# Reading a minibinder interface on *Crocinitomix* thiamine phosphate synthase, swap by swap

The surface in question is a shallow patch on thiamine phosphate synthase from *Crocinitomix*, an enzyme of vitamin B1 synthesis. The binder, a 68-residue minibinder, lays two helices across it. The patch mixes greasy side chains with acidic ones, so both packing and charge matter here.

Target: MLKILFTYPEALPHETGLVNNLMEEDWDFLHVRKPDYSKEEMINFLELIPDYHYKVVLHSHYELIREFDLAGINLNRKGMSGLTTADELTSACDVRELTLIDREVKVYGKKPDLVTYSAHGFSEIQNLNFDTDYVFLSPIFDSISKVGYASAFSDAEILSAFLKGTKVKVIALGGIDNTKIPICKSLGFDGYAMLGDIWRKYFTFVETIQ

Starting design: MASERSRRRMEEAREVFRPFYDEALATLKALRREHGETPRVRESFDMLRRMRRGSFGHTRELDERIAQ

Structure prediction before any mutation:
Amino acid sequence: MLKILFTYPEALPHETGLVNNLMEEDWDFLHVRKPDYSKEEMINFLELIPDYHYKVVLHSHYELIREFDLAGINLNRKGMSGLTTADELTSACDVRELTLIDREVKVYGKKPDLVTYSAHGFSEIQNLNFDTDYVFLSPIFDSISKVGYASAFSDAEILSAFLKGTKVKVIALGGIDNTKIPICKSLGFDGYAMLGDIWRKYFTFVETIQ
Amino acid sequence: MASERSRRRMEEAREVFRPFYDEALATLKALRREHGETPRVRESFDMLRRMRRGSFGHTRELDERIAQ
């Protein structure tokens, strides 16, 4: 199974130091998702993890793929509205940030090593009009601390049937800890992603030592 | 390819991180001595093992220090 690490979504002290140490483990890719980062904040973050650029997948500031030799990009439903299709290009010299030609996504005319997608339902995955290396399906487990909110994927038989029937590589995201890894494998996931469990453990650790 | 700016920022971050890491190890050993191997202490040592290479560069050395 693919093993994916997510960054913390907000600015976090010592995060790049921890990421450098964590990435010495056998993580396949690092997904850098920082919704509120400026381009300059993202550049500063990337400059502090220089040994791992070849494993980095960006969720924003896709122009930085060219500057840092990063692994690729992640799209979601909102990001898909920024895709320019072949019919919308005006000339051979028309180079856009994101283009879609014959199911192939390019960033400023260059195909990244990885194109990934963040999905929240089966139909999103089934209806993708571009090729992906893998997709996230989230939230899988009860990781959302919202009163009265249930997981959209609580029926394990339906989830497993989808995963075993699709040709798309699907990565489990949301509520993943070490106890969930065998469950993800038996359901038919191609990998798992860790975000909340790692960063919650980090915060507990910081509290314990202070 | 790392830039001079990147290399300098890495060095600065390492100088801040190393004392934090070493103090964390000493504190966890004291807590283990006082309260034993509680779930919280165990989980905190697991987190420290995940951070091990940033301070000492090799898993064997850190595991030996934790075992003391």

Helix 1 of the binder begins near the target's P50, E47 and N44, passes H14 and G17, and ends near I209 and T208. Helix 2 runs back from E207 and T204, past K201, Y202 and F205, to N21, E24 and E25. In the starting design, binder R5 pairs with E47, R40 with E207, R50 with E25 and R53 with E24, while F17, F20 and M47 supply much of the greasy contact.

All structures here are modelled, and whether a swap helps, hurts or changes nothing was also judged by computation, not at the bench. Each variant is compared with the best design so far.

## 1. F17V, F20W and A24W

This variant makes three swaps along helix 1: F17V, F20W and A24W. It is expected to be a weaker binder than the starting design, which stays the best design so far. Before the swaps, F17 packs against H14 and G17, F20 against F205 and I209, and A24 against I209. Afterwards the model settles on no reliable pose, so the new contacts can't be read. One plausible reason is size: two tryptophans add a lot of bulk where the helix already lies close to I209. The three swaps came together, so none can be blamed alone.

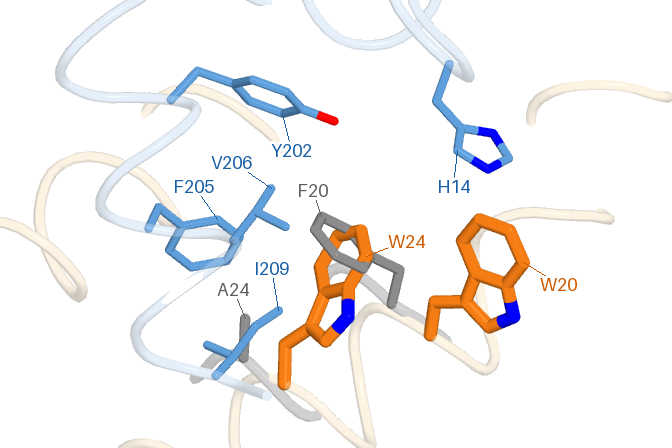
Close-up of F20W and A24W near the target's H14, Y202, F205, V206 and I209, with old side chains gray, new ones orange and target residues blue. These views use one predicted model apiece and draw its polar contacts as dashes; only those that persist from model to model count as bonds in the text.

## 2. A2N, R9G and A24E

Here the swaps are A2N in the loop before helix 1, plus R9G and A24E within that helix. Predicted affinity is far lower, and the starting design remains the one to beat. In it, A2 rests on P50, R9 hydrogen-bonds to N44, and A24 sits against I209. The variant's placement is too uncertain to show what replaces those contacts. Glycine has no side chain to reach N44, and glutamate brings a charge to greasy I209, so either could plausibly hurt, but the trio can't be separated.

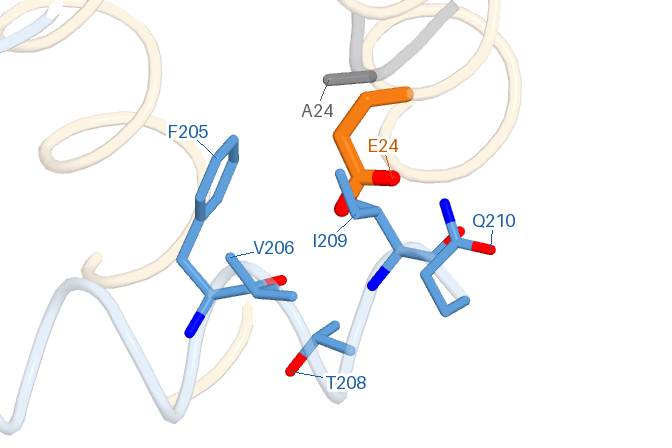
Close-up of A24E, laid onto the earlier design's pose, near the target's F205, V206, T208, I209 and Q210.

## 3. F17S, K29L and R53H

Two swaps fall in helix 1, F17S and K29L, and one near the end of helix 2, R53H. The variant is expected to be a stronger binder, so all three swaps are carried forward. The contacts don't make the gain obvious. F17 gives up its packing on H14 and G17, and S17 makes only slight contact with H14. Position 29 has no steady contact before or after. R53 loses its salt bridge with E24, while H53 packs on G17 instead. Elsewhere, the backbone of binder R52 gains a hydrogen bond to N21, and L31 loses its packing on T208. The benefit belongs to the set, not to any one swap.

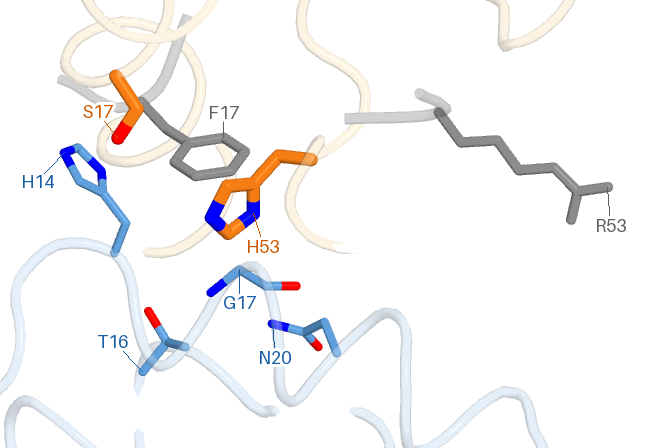
Close-up of F17S and R53H, with the old binder laid onto the new pose, near the target's H14, T16, G17 and N20.

## 4. R40Y

R40Y is a single swap at the start of helix 2. Predicted affinity is lower, and R40 is kept. The arginine forms a salt bridge with E207 and a hydrogen bond to T208. Y40 still hydrogen-bonds to T208 and packs on T204 and T208, but a neutral tyrosine can't pair with the charge on E207, which probably accounts for at least part of the loss. The backbone hydrogen bond from R52 to N21 also disappears.

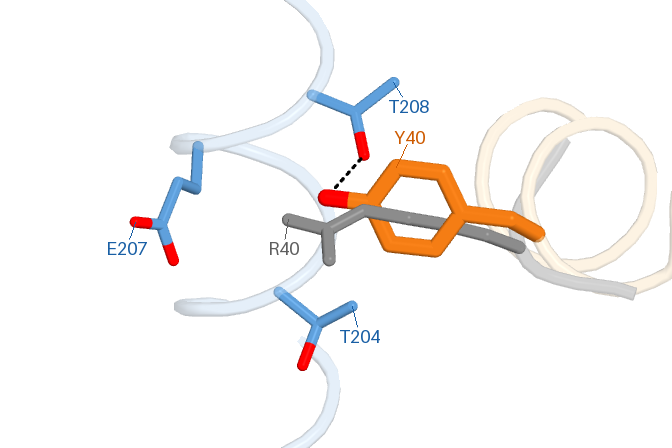
Close-up of R40Y near the target's T204, E207 and T208.

## 5. R9N, M10D and R40W

This variant combines R9N and M10D in helix 1 with R40W in helix 2. It is expected to be a much weaker binder, and none of the three is kept. In the best design so far, R9 hydrogen-bonds to N44 and pairs with E47, M10 packs on P50, and R40 holds E207 and T208. The modelled complex is no longer dependable, so the replacements' contacts are unknown. The swaps remove two positive charges that face acidic target residues, a likely source of trouble, though the share of each is unresolved.

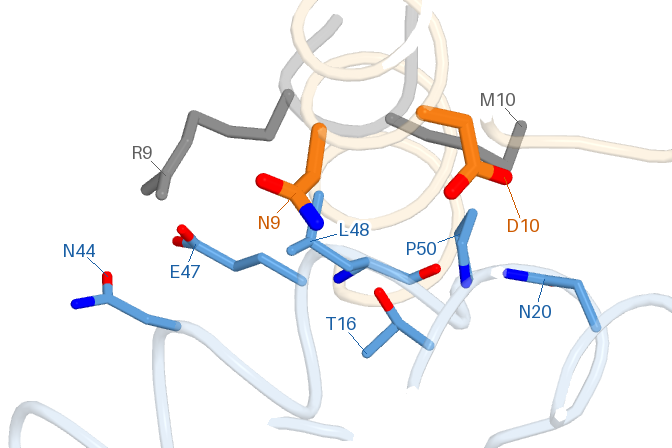
Close-up of R9N and M10D, laid onto the earlier design's pose, near the target's T16, N20, N44, E47, L48 and P50.

## 6. R7K

R7K trades one positively charged side chain for another in helix 1. Predicted affinity is essentially unchanged, and the best design so far keeps R7. Neither the arginine nor the lysine makes steady contact with the target. With the charge preserved and no contact to lose, a flat result is what one would expect.

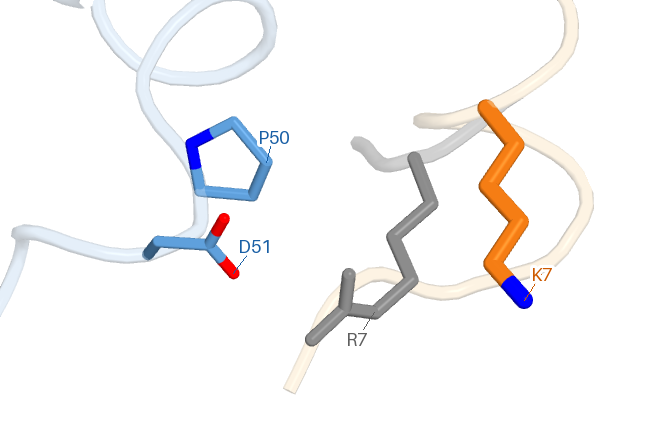
Close-up of R7K near the target's P50 and D51.

## 7. R7E, R40K and M47E

Now R7E in helix 1 joins R40K and M47E in helix 2. The prediction is a much weaker binder, so the best design so far stands. R7 touches nothing steadily, R40 pairs with E207 and hydrogen-bonds to T208, and M47 packs on L18, K201, Y202 and F205. The model gives no trustworthy arrangement for the new side chains. M47E may matter most, since it puts a charge where a greasy side chain meets L18 and two aromatic rings, but this variant alone can't prove that.

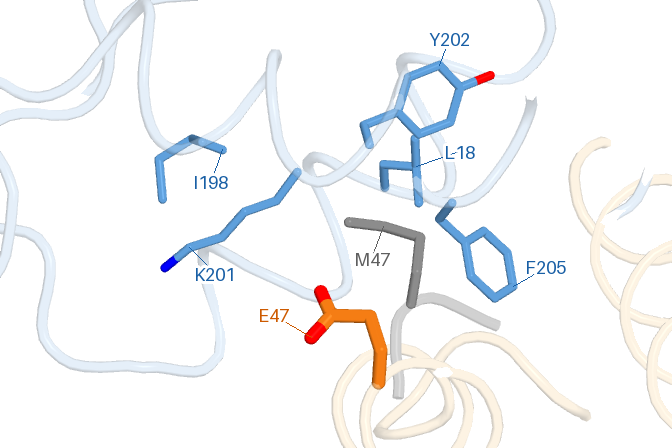
Close-up of M47E near the target's L18, I198, K201, Y202 and F205.

## 8. A24E, M47R and R49K

The swaps are A24E in helix 1, with M47R and R49K in helix 2. Predicted affinity drops sharply, and nothing is carried forward. Beforehand, A24 packs on I209, M47 covers L18, K201, Y202 and F205, and R49 only grazes N21. Again the binder can't be placed with confidence. Two of the swaps put charge into greasy contacts, and R47 would also bring a positive charge to the target's K201. That is a reasonable suspicion, not an assignment of blame.

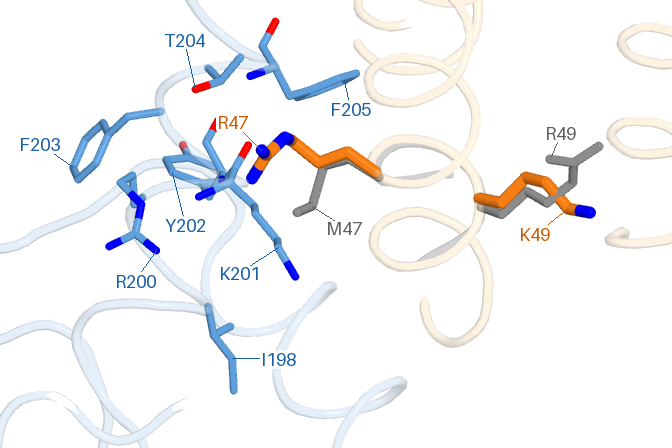
Close-up of M47R and R49K, laid onto the earlier design's pose, near the target's I198, R200, K201, Y202, F203, T204 and F205.

## 9. M10V, L28Y and R40M

M10V and L28Y change helix 1, and R40M changes helix 2. This variant is expected to bind far more weakly, leaving the best design so far as it was. M10 packs on P50, L28 packs on I209, and R40 bonds to E207 and T208. No clear pose emerges to show what the new residues do. Methionine at 40 can't form the salt bridge with E207, which may contribute, while the effects of M10V and L28Y stay hidden within the group.

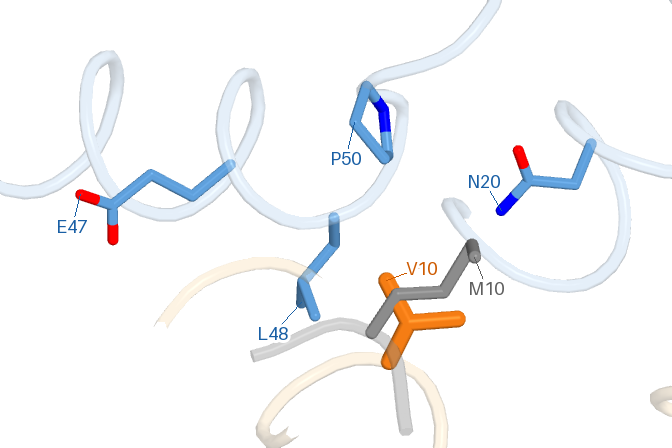
Close-up of M10V near the target's N20, E47, L48 and P50.

## 10. F20Y

F20Y adds a hydroxyl to an aromatic ring in the middle of helix 1. Predicted affinity is about the same, so F20 stays. The phenylalanine packs on H14, F205 and I209; the tyrosine keeps H14 and I209 but loses F205. Keeping an aromatic ring here is probably why so little changes.

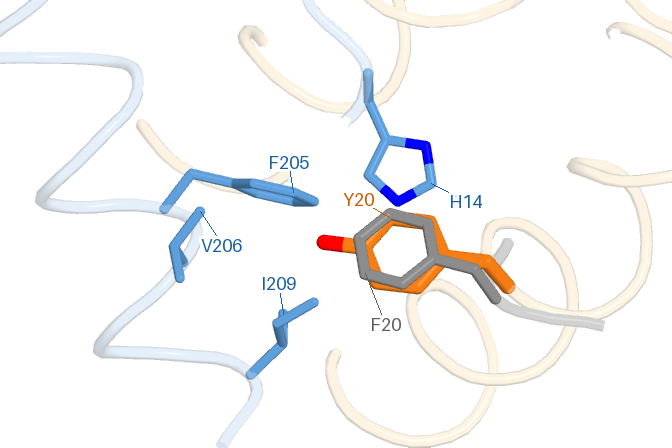
Close-up of F20Y near the target's H14, F205, V206 and I209.

## 11. A2P

A2P is a lone swap in the loop leading into helix 1. It is expected to be a stronger binder, and P2 joins the best design so far. There, A2 has no steady contact, whereas P2 packs on P50; proline's larger nonpolar surface likely helps. Other contacts shift too. R9 gains a salt bridge with the target's E40, R50 packs on N21, and H53 hydrogen-bonds to E24. In exchange, the backbone hydrogen bonds from R50 and R52 to N21 are lost, as is M51's packing on L18.

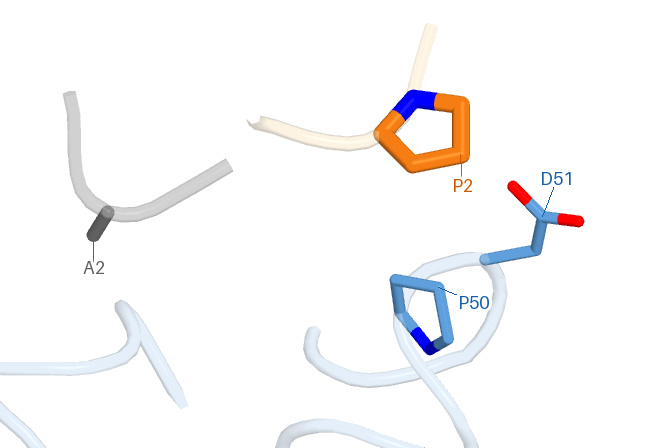
Close-up of A2P, with the old binder laid onto the new pose, near the target's P50 and D51.

## 12. S17F

S17F puts phenylalanine back at position 17 in helix 1. Predicted affinity is higher, and F17 is carried forward alongside P2, L29 and H53. S17 hydrogen-bonds to H14; F17 packs on H14 instead. A broad aromatic surface against the histidine seems to be worth more than the small polar contact. S6 also gains packing on E47 and R9 on N44, while M51 loses Y202.

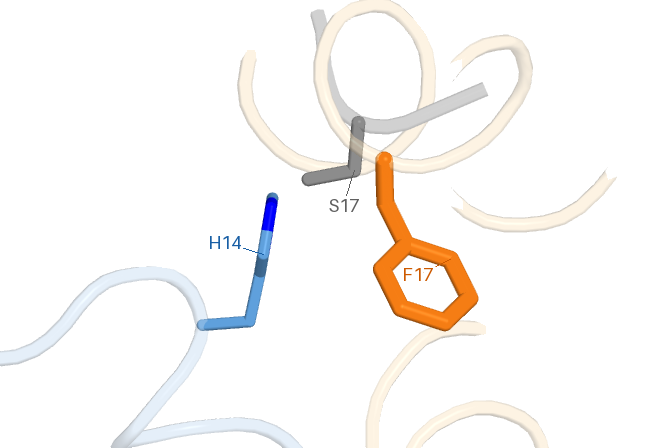
Close-up of S17F near the target's H14.

## 13. T27I

T27I sits toward the end of helix 1. This variant is expected to be a much weaker binder, and T27 stays. The threonine packs on I209, and greasy isoleucine might look like a natural partner there, yet the model loses its confident pose. The added bulk may be too much for a close contact, but the contacts themselves don't settle the matter.

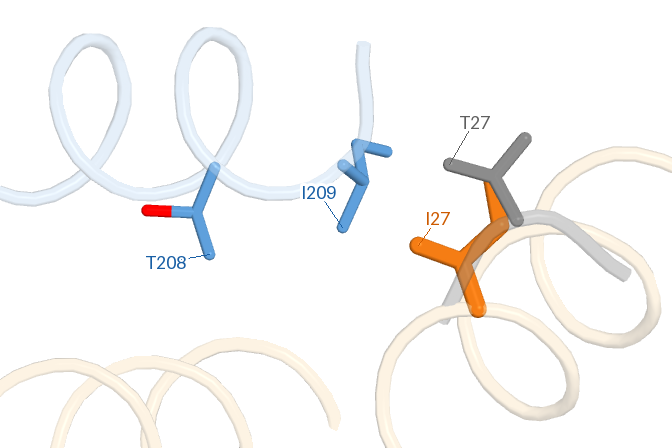
Close-up of T27I near the target's T208 and I209.

## 14. E43A, S44N and Q68A

E43A and S44N are neighbors in helix 2, and Q68A is at the binder's tail. Predicted affinity is far lower, and all three are dropped. E43 and Q68 make no steady contact before or after. S44 packs on T208, while N44 packs on F205 and T208 and hydrogen-bonds to T208. Despite those local gains, R40 loses its salt bridge with E207 and H53 its packing on N21. The lost charge pairing may be part of the cost, but this variant doesn't show which swap is responsible.

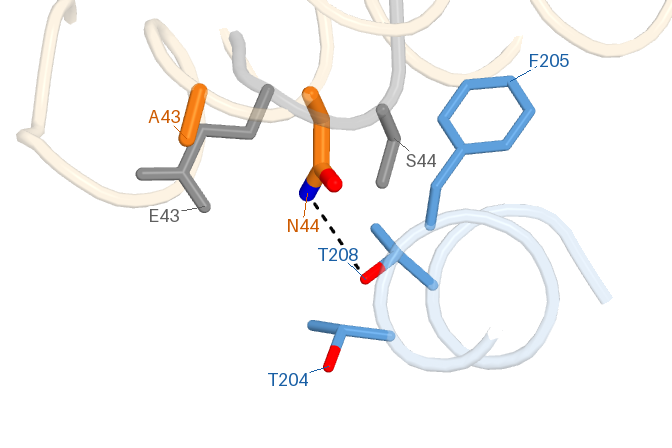
Close-up of E43A and S44N near the target's T204, F205 and T208.

## 15. S44N

S44N is now tested by itself. It too is expected to be a much weaker binder, so S44 remains. The contact pattern repeats: N44 gains F205 and a hydrogen bond to T208, and R40 loses its salt bridge with E207. This single swap is therefore enough for a large predicted loss. The larger polar side chain may disturb R40's pairing, though the contacts hardly explain so big a drop.

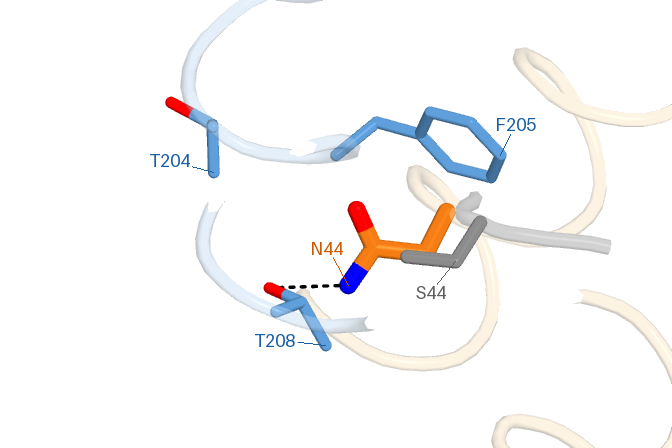
Close-up of S44N near the target's T204, F205 and T208.

## The final design

The overall best is the variant reached with S17F. It differs from the starting design by A2P, K29L and R53H, with the original F17 restored, and its predicted affinity is far higher than the start's.

Final design: MPSERSRRRMEEAREVFRPFYDEALATLLALRREHGETPRVRESFDMLRRMRHGSFGHTRELDERIAQ

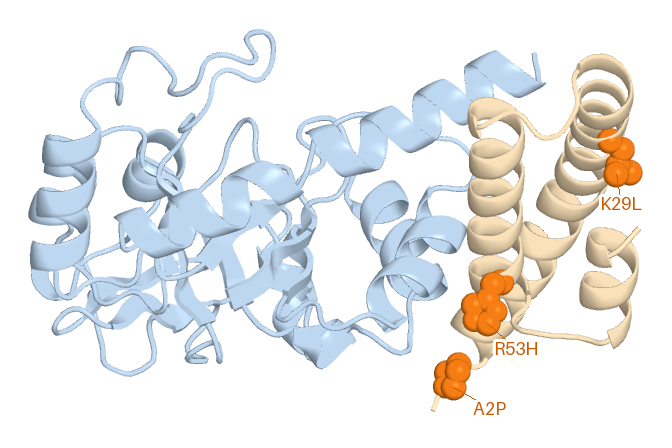
The whole final complex, with the target pale blue, the binder pale orange and the side chains that differ from the start shown as orange spheres.

## What this target wants from a binder

The predictions favor a nonpolar start to helix 1: P2 on P50, and M10 on P50 and L48. Next to them, positive side chains suit the acidic stretch, with R5 and R9 both pairing with E47. The swaps at 9 and 10 were only tried in groups, so their separate worth is less certain.

Further along, position 17 favors phenylalanine over serine against H14, and position 20 accepts either phenylalanine or tyrosine. Near I209, the modest side chains A24 and T27 look best left alone. T27I fares badly by itself, while A24 was only changed in company.

On helix 2, R40 should stay arginine for E207: tyrosine alone is predicted to cost affinity, and the groups containing lysine, tryptophan or methionine do worse still. S44 should stay small. M47 suits the greasy ground around L18, Y202 and F205, and both groups that put a charge there are predicted to fail, though neither isolates it. R50 pairs with E25, and H53 reaches N21 and E24, but the benefit of R53H was never separated from its companions.

Above all, avoid charge in the greasy contacts, extra bulk near I209, and anything that costs R40 its partner. A new local contact is no guarantee either, as S44N shows.